# Side-chain replacements in a minibinder against a Flavobacteriaceae outer membrane protein

The target was an outer membrane protein with a beta-barrel domain, from Flavobacteriaceae.

Target sequence: MGLNIEGLLGYNLNSDITLVLSASNATMENKDLDLKYKLDKYAFQVNYDFGKSETSKFESIFGFSYVNFDKKLNLEDDNGLGIDLGVQVLFGLKSKLHYGLRIVSTYSSIAPGGILNAGAIFRYNL

Starting minibinder sequence: SPEAIAELLEEVKKFAKVAEKISEVPKVEPDDENSPKFSEVAITVPIPVTPENLDDALREAARVFRSVTEAFAELLPLLRALKNQ

The predicted pose of the binder on its target:
């Protein structure tokens, strides 16, 4: 099982649109090749609030990223541009600490397929 | 693929029920909605996806959501203990 840790800084432009800068590091595993490798990603994302209630907030995520693949993968290029598409849901909206679930796909032309990052998100409103 | 999406949504519903119980613990500082800035940390599982394995990747994501829900449920007694201090 791999692990991705992502740190994000956001700015709410208005009630619907948020700008986000992020940096992340993932450790990944290919069990068929008994190979562990790393992936770094730096992204600019725009979040769109498409469903907010008293208890929950749904946001779609679209962004561009710069991805850096582990050199031991022997790709012709080990870095390049990608796109991010995802959705997240946040709870705890009455407090400064929001928490929830996040799922984001990243696709880059320098590697076949994509990566789906699924898990927990914690947001602290400053 | 519709089955995998339904599984994901079911796990989100389960998480929402746990989140509702957590929101009943009032020790968290009120949100003052006037602040436009925030920071975030995400802890996620990276799942390689191709057109061939998309269904399996979505089901793996559902298992991750279930694990997150279980972790939050384990926090609930701790949060309640802190409220009583």
């Amino acid at each position: 099982m791999g692990l991705n840790i992502e740190g994000l800084l956001g700015y709410n432009l208005n009630s619907d649109i948020t700008l986000v800068l992020s940096a992340s590091n993932a450790t990944m595993e290919n069990k068929d090749l008994d190979l562990k490798y790393k992936l770094d990603k730096y992204a600019f994302q725009v979040n769109y609030d498409f469903g907010k209630s008293e208890t929950s907030k749904f946001e779609s995520i679209f962004g561009f990223s710069y991805v850096n693949f582990d050199k031991k993968l022997n790709l012709e290029d080990d870095n390049g541009l990608g796109i991010d598409l995802g959705v997240q849901v946040l709870f705890g909206l009455k407090s400064k600490l929001h928490y929830g679930l996040r799922i984001v796909s990243t696709y880059s032309s320098i590697a076949p397929g994509g990566i789906l990052n699924a898990g927990a998100i914690f947001r602290y409103n400053l | 693929s519709p089955e995998a999406i339904a599984e994901l949504l079911e796990e989100v519903k389960k998480f929402a029920k746990v989140a509702e119980k957590i929101s009943e613990v009032p020790k968290v500082e009120p949100d003052d909605e006037n602040s436009p800035k925030f920071s975030e940390v995400a802890i996620t599982v990276p799942i390689p996806v191709t057109p061939e394995n998309l269904d399996d990747a979505l089901r793996e994501a559902a298992r991750v959501f279930r694990s997150v829900t279980e972790a939050f449920a384990e926090l609930l007694p701790l949060l309640r203990a802190l409220k009583n201090q």

All structures and outcomes described here were computational predictions, and none was tested by experiment.

## The binder's strand and the loop before it

In the mutant carrying V12S and S39G, predicted target binding was essentially preserved. Val12, in the binder's first helix, had only grazed target Val89 and Leu101, and serine still grazed the latter. On the strand, position 39 held target Tyr124 through a backbone hydrogen bond, which glycine also supplied. The starting design remained the running best.

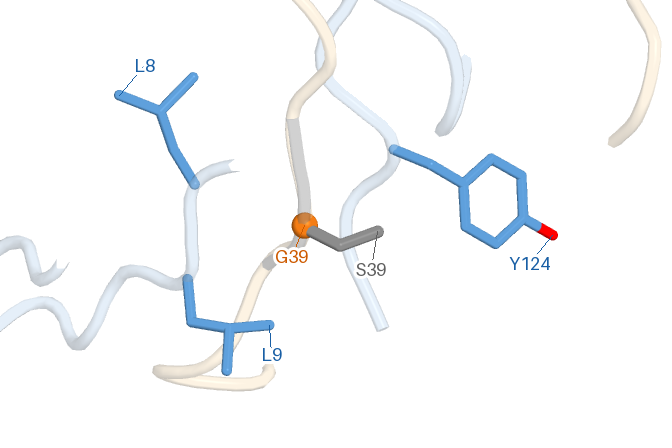
S39G beside target Leu8, Leu9 and Tyr124, with the old side chain in gray, the new in orange and target residues in blue. Each close-up shows one of several predicted models, with close polar atoms joined by dashes; the text counts only contacts that most of the models share.

Upon replacements K21E and D31S, the complex was predicted to form about as readily. Position 21, in the first helix, had no lasting target contact with either charge. In the loop, Ser31 kept the aspartate's backbone bond to target Lys94 and its contact with Ser95. Neither replacement was retained.

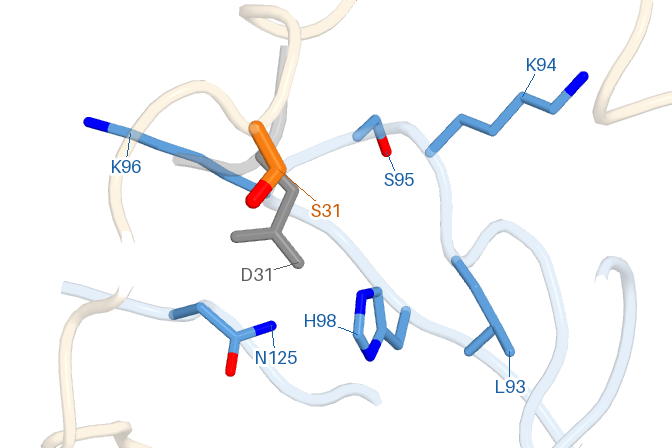
D31S near target Lys94, Ser95 and Lys96.

Owing to S23W and A42Y together, the modelled complex weakened, and both were discarded. Ser23 of the first helix had skimmed target Tyr99, whereas tryptophan reached Gly92 and Lys94. On the strand, Tyr42 kept alanine's contacts and added packing against target Glu6 and Arg102, with a hydrogen bond to the latter. However, the backbone bonds from binder Glu29 and Asp31 to target Lys96 and Lys94 disappeared, suggesting that the added bulk displaced the loop.

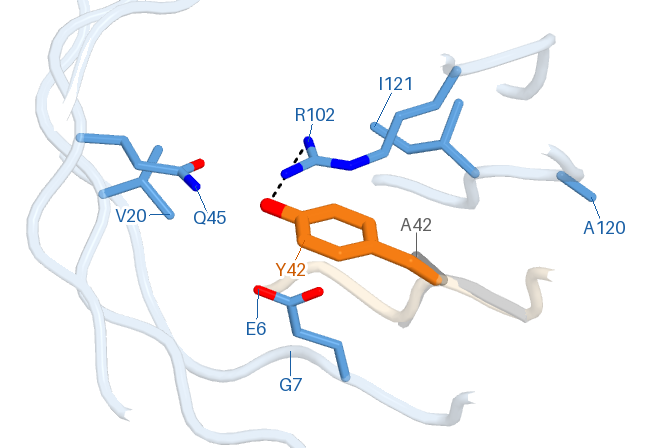
A42Y among target Glu6, Arg102 and Ile121.

Predicted binding after P30T and E40L was far weaker. Thr30 lost proline's faint contact with the target's Lys94 to Lys96 loop. Glu40, on the strand, had formed a salt bridge with target Arg123 and a backbone bond with Leu8. Leucine made neither and paired with target Phe122 instead, while binder Pro36 and Lys37 also found new backbone partners, as though the strand had shifted register. The pair was dropped.

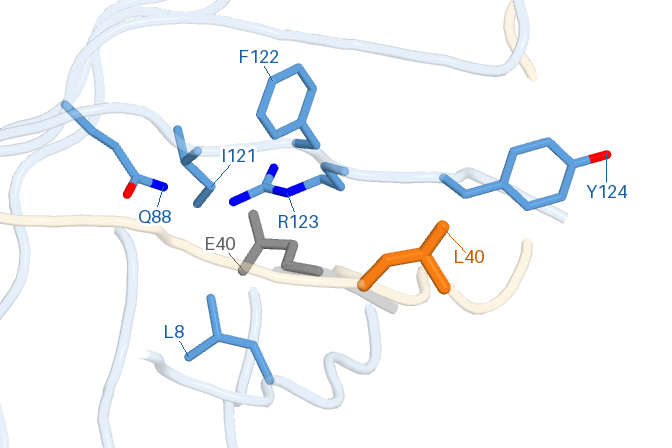
E40L with target Leu8, Phe122, Arg123 and Tyr124.

The combination of E40L and V64A lowered predicted affinity and was also set aside. Here Leu40 kept the backbone bond to target Leu8, and Ala64, in the second helix, rested against target Ala118, which valine had only brushed. The salt bridge to target Arg123 was again absent, suggesting that its loss mattered even with the strand in register.

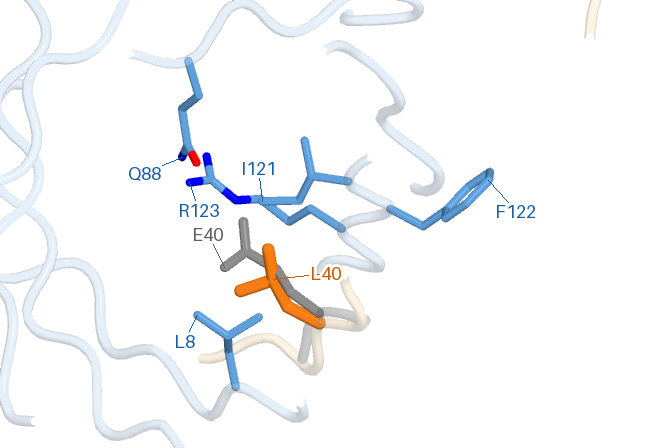
E40L beside target Leu8, Ile121 and Arg123.

What E29D and A42G produced was largely unaltered predicted binding. In the loop, Asp29 kept its backbone bond to target Lys96 but traded the salt bridge with that residue for a hydrogen bond to Tyr124. Gly42 gave up packing against target Ile121 while staying paired with Glu6. Both lost contacts seemed dispensable in this setting, and the running best was unchanged.

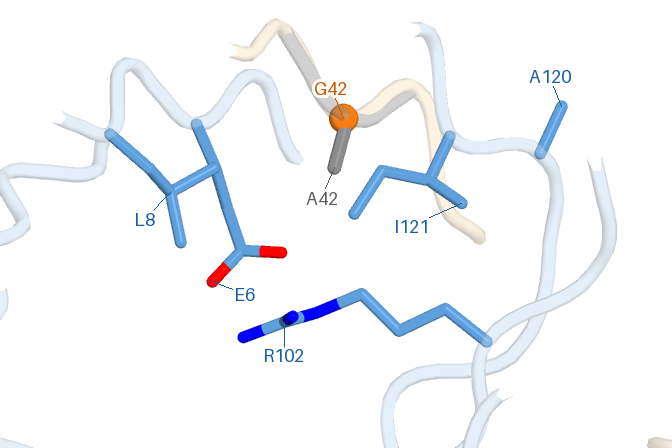
A42G near target Glu6, Arg102 and Ile121.

In the S39T and P46R mutant, computed binding was roughly preserved. Thr39 added a hydrogen bond to the backbone of target Leu8. Further along the strand, Pro46 had offered only packing, whereas arginine paired with the backbone of target Gly2 and hydrogen-bonded to Asn4, Ser24, Leu39 and Asn117. The contacts did not explain why this richer network brought no gain, although immobilizing a long, charged side chain can be costly. Neither replacement was kept.

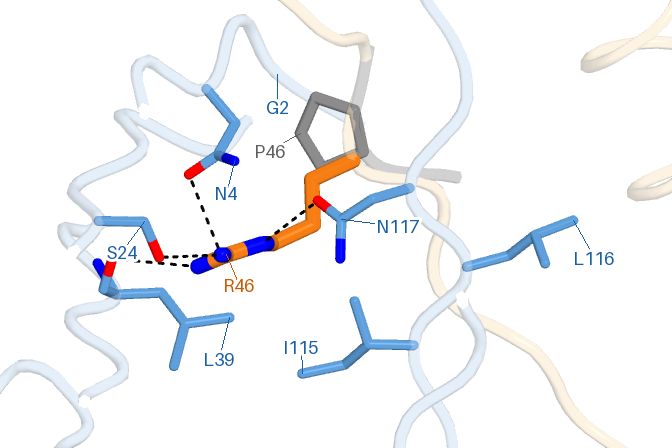
P46R among target Gly2, Asn4, Ser24 and Asn117.

Upon K37R and E40R, the complex was predicted to form far less readily, and the pair was rejected. Arg37, at the start of the strand, kept lysine's backbone bond to target Leu126 and its contact with Tyr11, but no longer packed against Leu126. Arg40 found a salt bridge with target Glu59, yet lay close to Arg102 and Arg123. Repulsion where glutamate had provided attraction was the likeliest explanation.

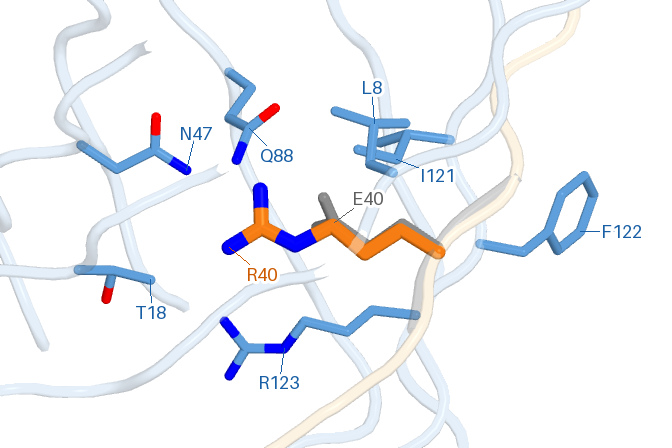
E40R beside target Leu8, Gln88 and Arg123.

## The helices and the middle of the strand

With A19E and I43L, the modelled complex weakened. Ala19, in the first helix, had nestled against target Phe91 and Tyr99, and glutamate kept both neighbours while bringing a charge to this aromatic patch. Leu43 retained the backbone bond to target Ala120 and added contact with Ile5. The binder's loop lost its backbone bonds to target Lys94 and Lys96, which may have outweighed any local gain. Both replacements were dropped.

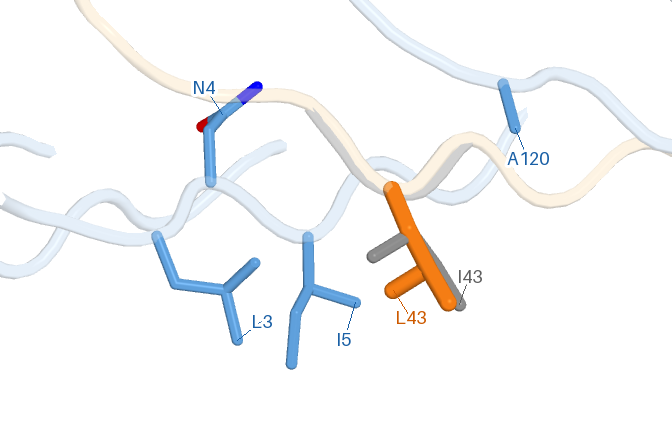
I43L near target Ile5 and Ala120.

Binding after F15S and V41F was predicted to be weaker, so the running best stood. Phe15 of the first helix had covered target Phe91, Tyr99, Gly100 and Leu101, of which serine reached only Phe91 and Leu101. Phe41 kept valine's pairing with target Phe122 and gained contact with Ile5. That addition may have been too little to offset the missing ring and a lost backbone bond between binder Glu29 and target Lys96.

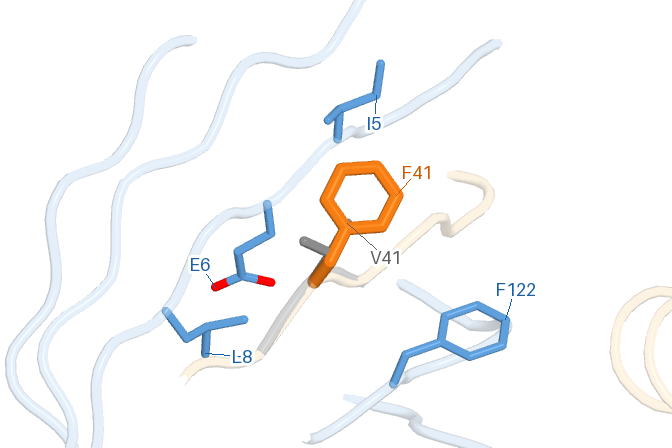
V41F beside target Ile5 and Phe122.

The pair T44F and F65H reduced computed affinity and was not retained. On the strand, Phe44 added packing against target Glu6 and Arg102 but lost threonine's side-chain hydrogen bond to Asn4. In the second helix, His65 bonded to the backbone of target Arg102 and Gly119 but gave up phenylalanine's contact with Ile103. A nonpolar ring had entered polar surroundings and a polar ring a hydrophobic patch, and either mismatch could have been responsible.

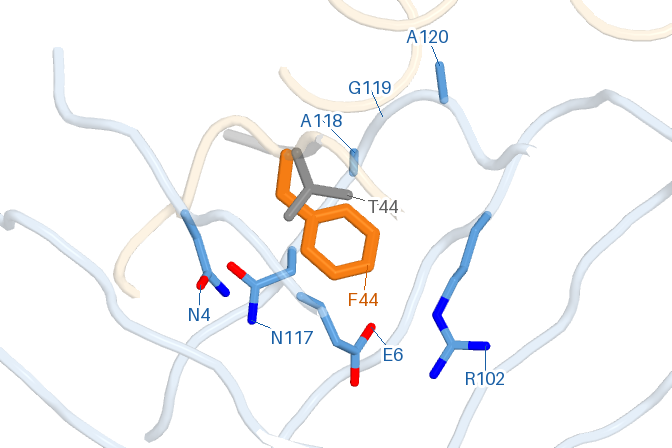
T44F among target Asn4, Glu6, Arg102 and Asn117.

## The two ends of the strand

What P36K and P46S produced was tighter predicted binding, and this mutant became the running best. Lys36, in the loop, reproduced proline's contacts with target Tyr11 and Asn12. Ser46 packed less widely than proline, but kept contact with target Met28 and gained a backbone bond to Gly2 and a hydrogen bond to Asn117. Proline lacks an amide hydrogen, so its removal plausibly extended the strand pairing. Arginine had made the same bonds without benefit, however, so serine's small size or the accompanying replacement probably mattered too.

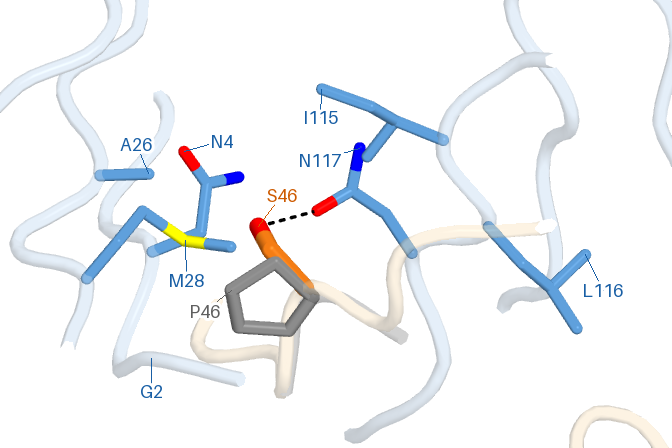
P46S near target Gly2, Met28 and Asn117.

In the mutant adding S39I and P48E, predicted binding was enhanced, and both replacements joined the running best. Ile39 kept the backbone bond to target Tyr124 and packed against Leu9, a good match for a hydrophobic, strand-favoring residue. Pro48 had lain against target Met1 and Met28, whereas glutamate kept the Met28 contact and hydrogen-bonded to Asn30 and Tyr37. The two contributions could not be separated.

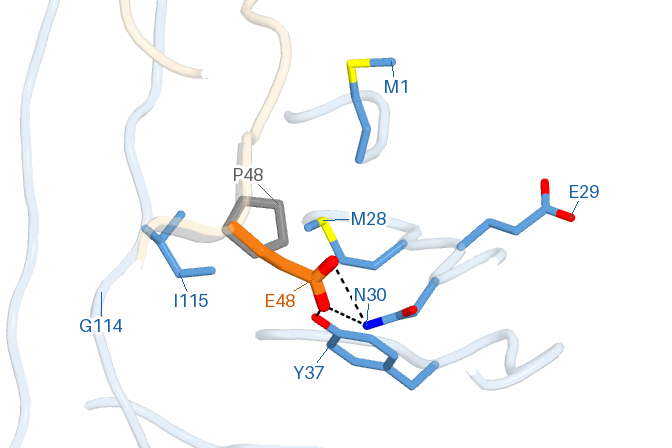
P48E with target Met28, Asn30 and Tyr37.

Upon P30F and E48K, the complex was expected to form less readily, and neither was carried forward. Phe30 lost proline's glancing contact with the target loop. Lys48 bonded to the backbone of target Pro112, abandoning Met28, Asn30 and Tyr37. This was consistent with a preference for a hydrogen-bond acceptor at position 48, although Pro30 may also have helped to shape the binder's loop.

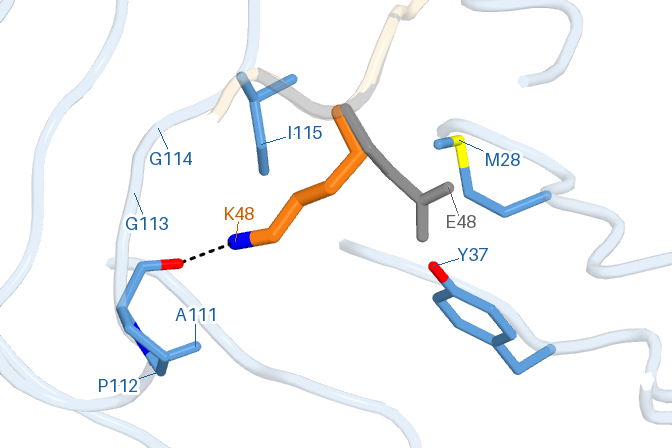
E48K near target Met28, Tyr37 and Pro112.

With K37R and F38L, the modelled complex held about as well as before. Arg37 lost contact with target Tyr11, and Leu38 kept Gly10 and Arg123 as neighbours but no longer reached Asn12, Thr18 or Asn125. Both retained their backbone bonds, which appeared to matter more here than broad side-chain packing. The running best did not change.

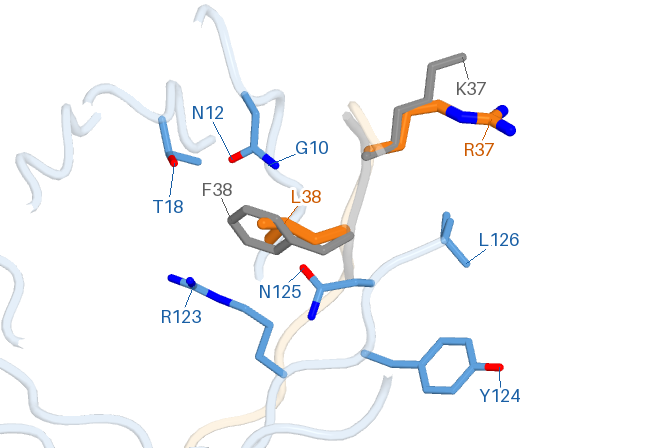
F38L and K37R beside target Gly10, Arg123 and Leu126.

Computed binding after K36I and I47T was weaker, and the pair was discarded. Ile36 made the same contacts as lysine. Thr47 stayed paired with target Leu116 but lost isoleucine's packing against Met1, as might be expected of a smaller, more polar side chain. The adjacent binder residues Lys37 and Glu48 also lost contact with target Tyr11 and Met28, respectively, so either end could have contributed.

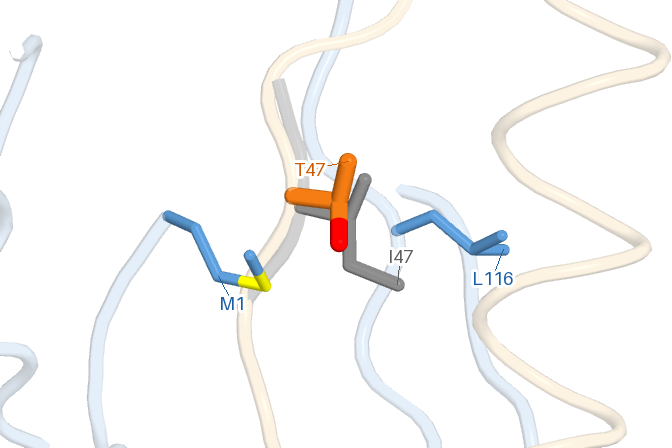
I47T with target Met1 and Leu116.

## The strand and the second helix

Together, D31T and E40L sharply reduced predicted affinity and were rejected. Thr31 kept the loop's backbone bond to target Lys94 but lacked the hydrogen bond to His98 that Asp31 made in the running best. Leu40 remained paired with target Leu8 and once more forfeited the salt bridge to Arg123. Since serine had been tolerated at position 31, albeit in the starting design, the missing salt bridge was the more probable cause.

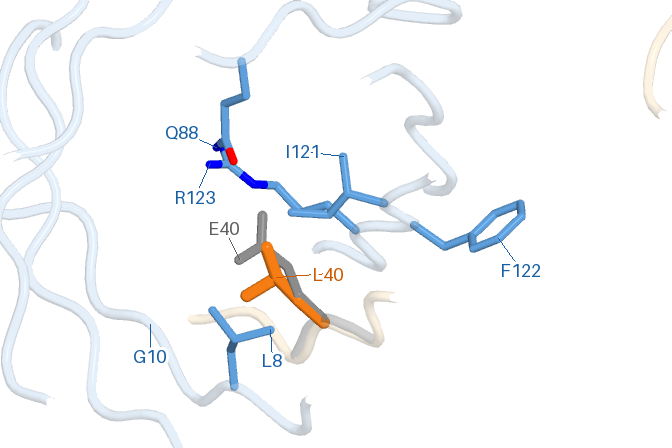
E40L among target Leu8, Gly10, Ile121 and Arg123.

What V49S and F72V produced was weaker predicted binding, and neither was kept. At the strand's end, Ser49 added a hydrogen bond to the backbone of target Gly114 but lost valine's packing against Leu116. In the second helix, Phe72 had spanned target Tyr99 and Phe122, whereas valine made no lasting contact. The lost hydrophobic packing probably outweighed the new bond.

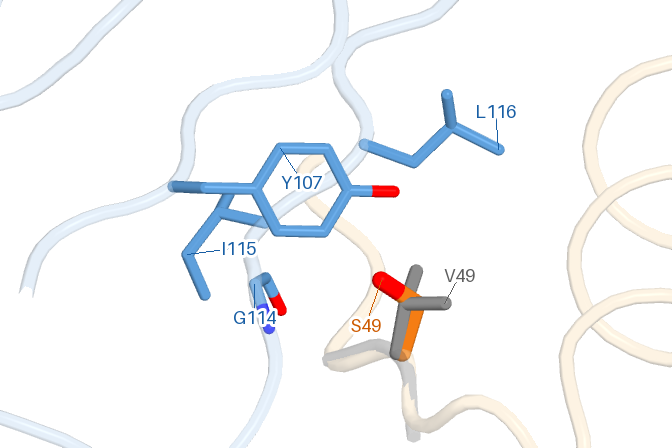
V49S near target Gly114, Ile115 and Leu116.

In the E40L and A57I mutant, predicted binding was greatly diminished. Ile57, in the second helix, settled against target Leu116, which alanine had scarcely reached. Leu40 retained glutamate's backbone bond and all its packing partners, lacking only the salt bridge to target Arg123. This again implicated the charge, although a penalty from the bulkier Ile57 could not be excluded. The pair was not adopted.

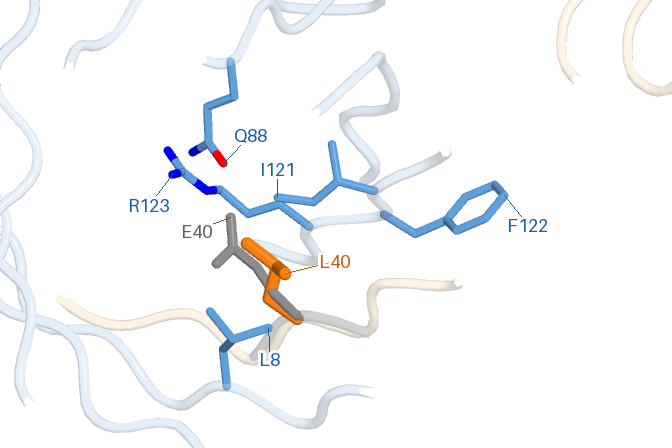
E40L with target Leu8, Ile121, Phe122 and Arg123.

## The interface as a whole

The best design overall carried P36K, S39I, P46S and P48E. Its interface was modelled with confidence, and it was predicted to bind better than the starting design.

Final sequence: SPEAIAELLEEVKKFAKVAEKISEVPKVEPDDENSKKFIEVAITVSIEVTPENLDDALREAARVFRSVTEAFAELLPLLRALKNQ

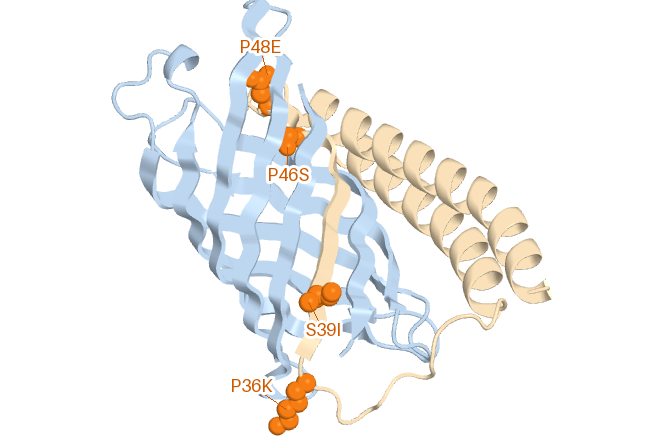
The whole final complex, with the target in pale blue, the binder in pale orange and side chains that differ from the start as orange spheres.

The predictions favored a binder whose residues 36 to 49 paired with two target segments at once, Gly2 to Asn12 on one side and Gly114 to Leu126 on the other. Because replacements came in pairs, individual preferences remained inferences. The best supported was glutamate at position 40, opposite target Arg123, since every mutant with leucine or arginine there fared worse. The favored strand also had hydrophobic side chains at 39, 47 and 49, small polar ones at 44 and 46, and glutamate at 48 within reach of target Asn30 and Tyr37.

Beyond the strand, the predictions favored keeping binder Phe15, Phe65 and Phe72 over the hydrophobic surface formed by target Phe91, Tyr99, Leu101, Ile103 and Phe122, along with small residues at 19 and 23 and a Pro30-containing loop bonded to target Lys94 and Lys96. They argued against removing or reversing the charge at 40, making the helical phenylalanines smaller or more polar, and gaining side-chain contacts at the expense of backbone pairing.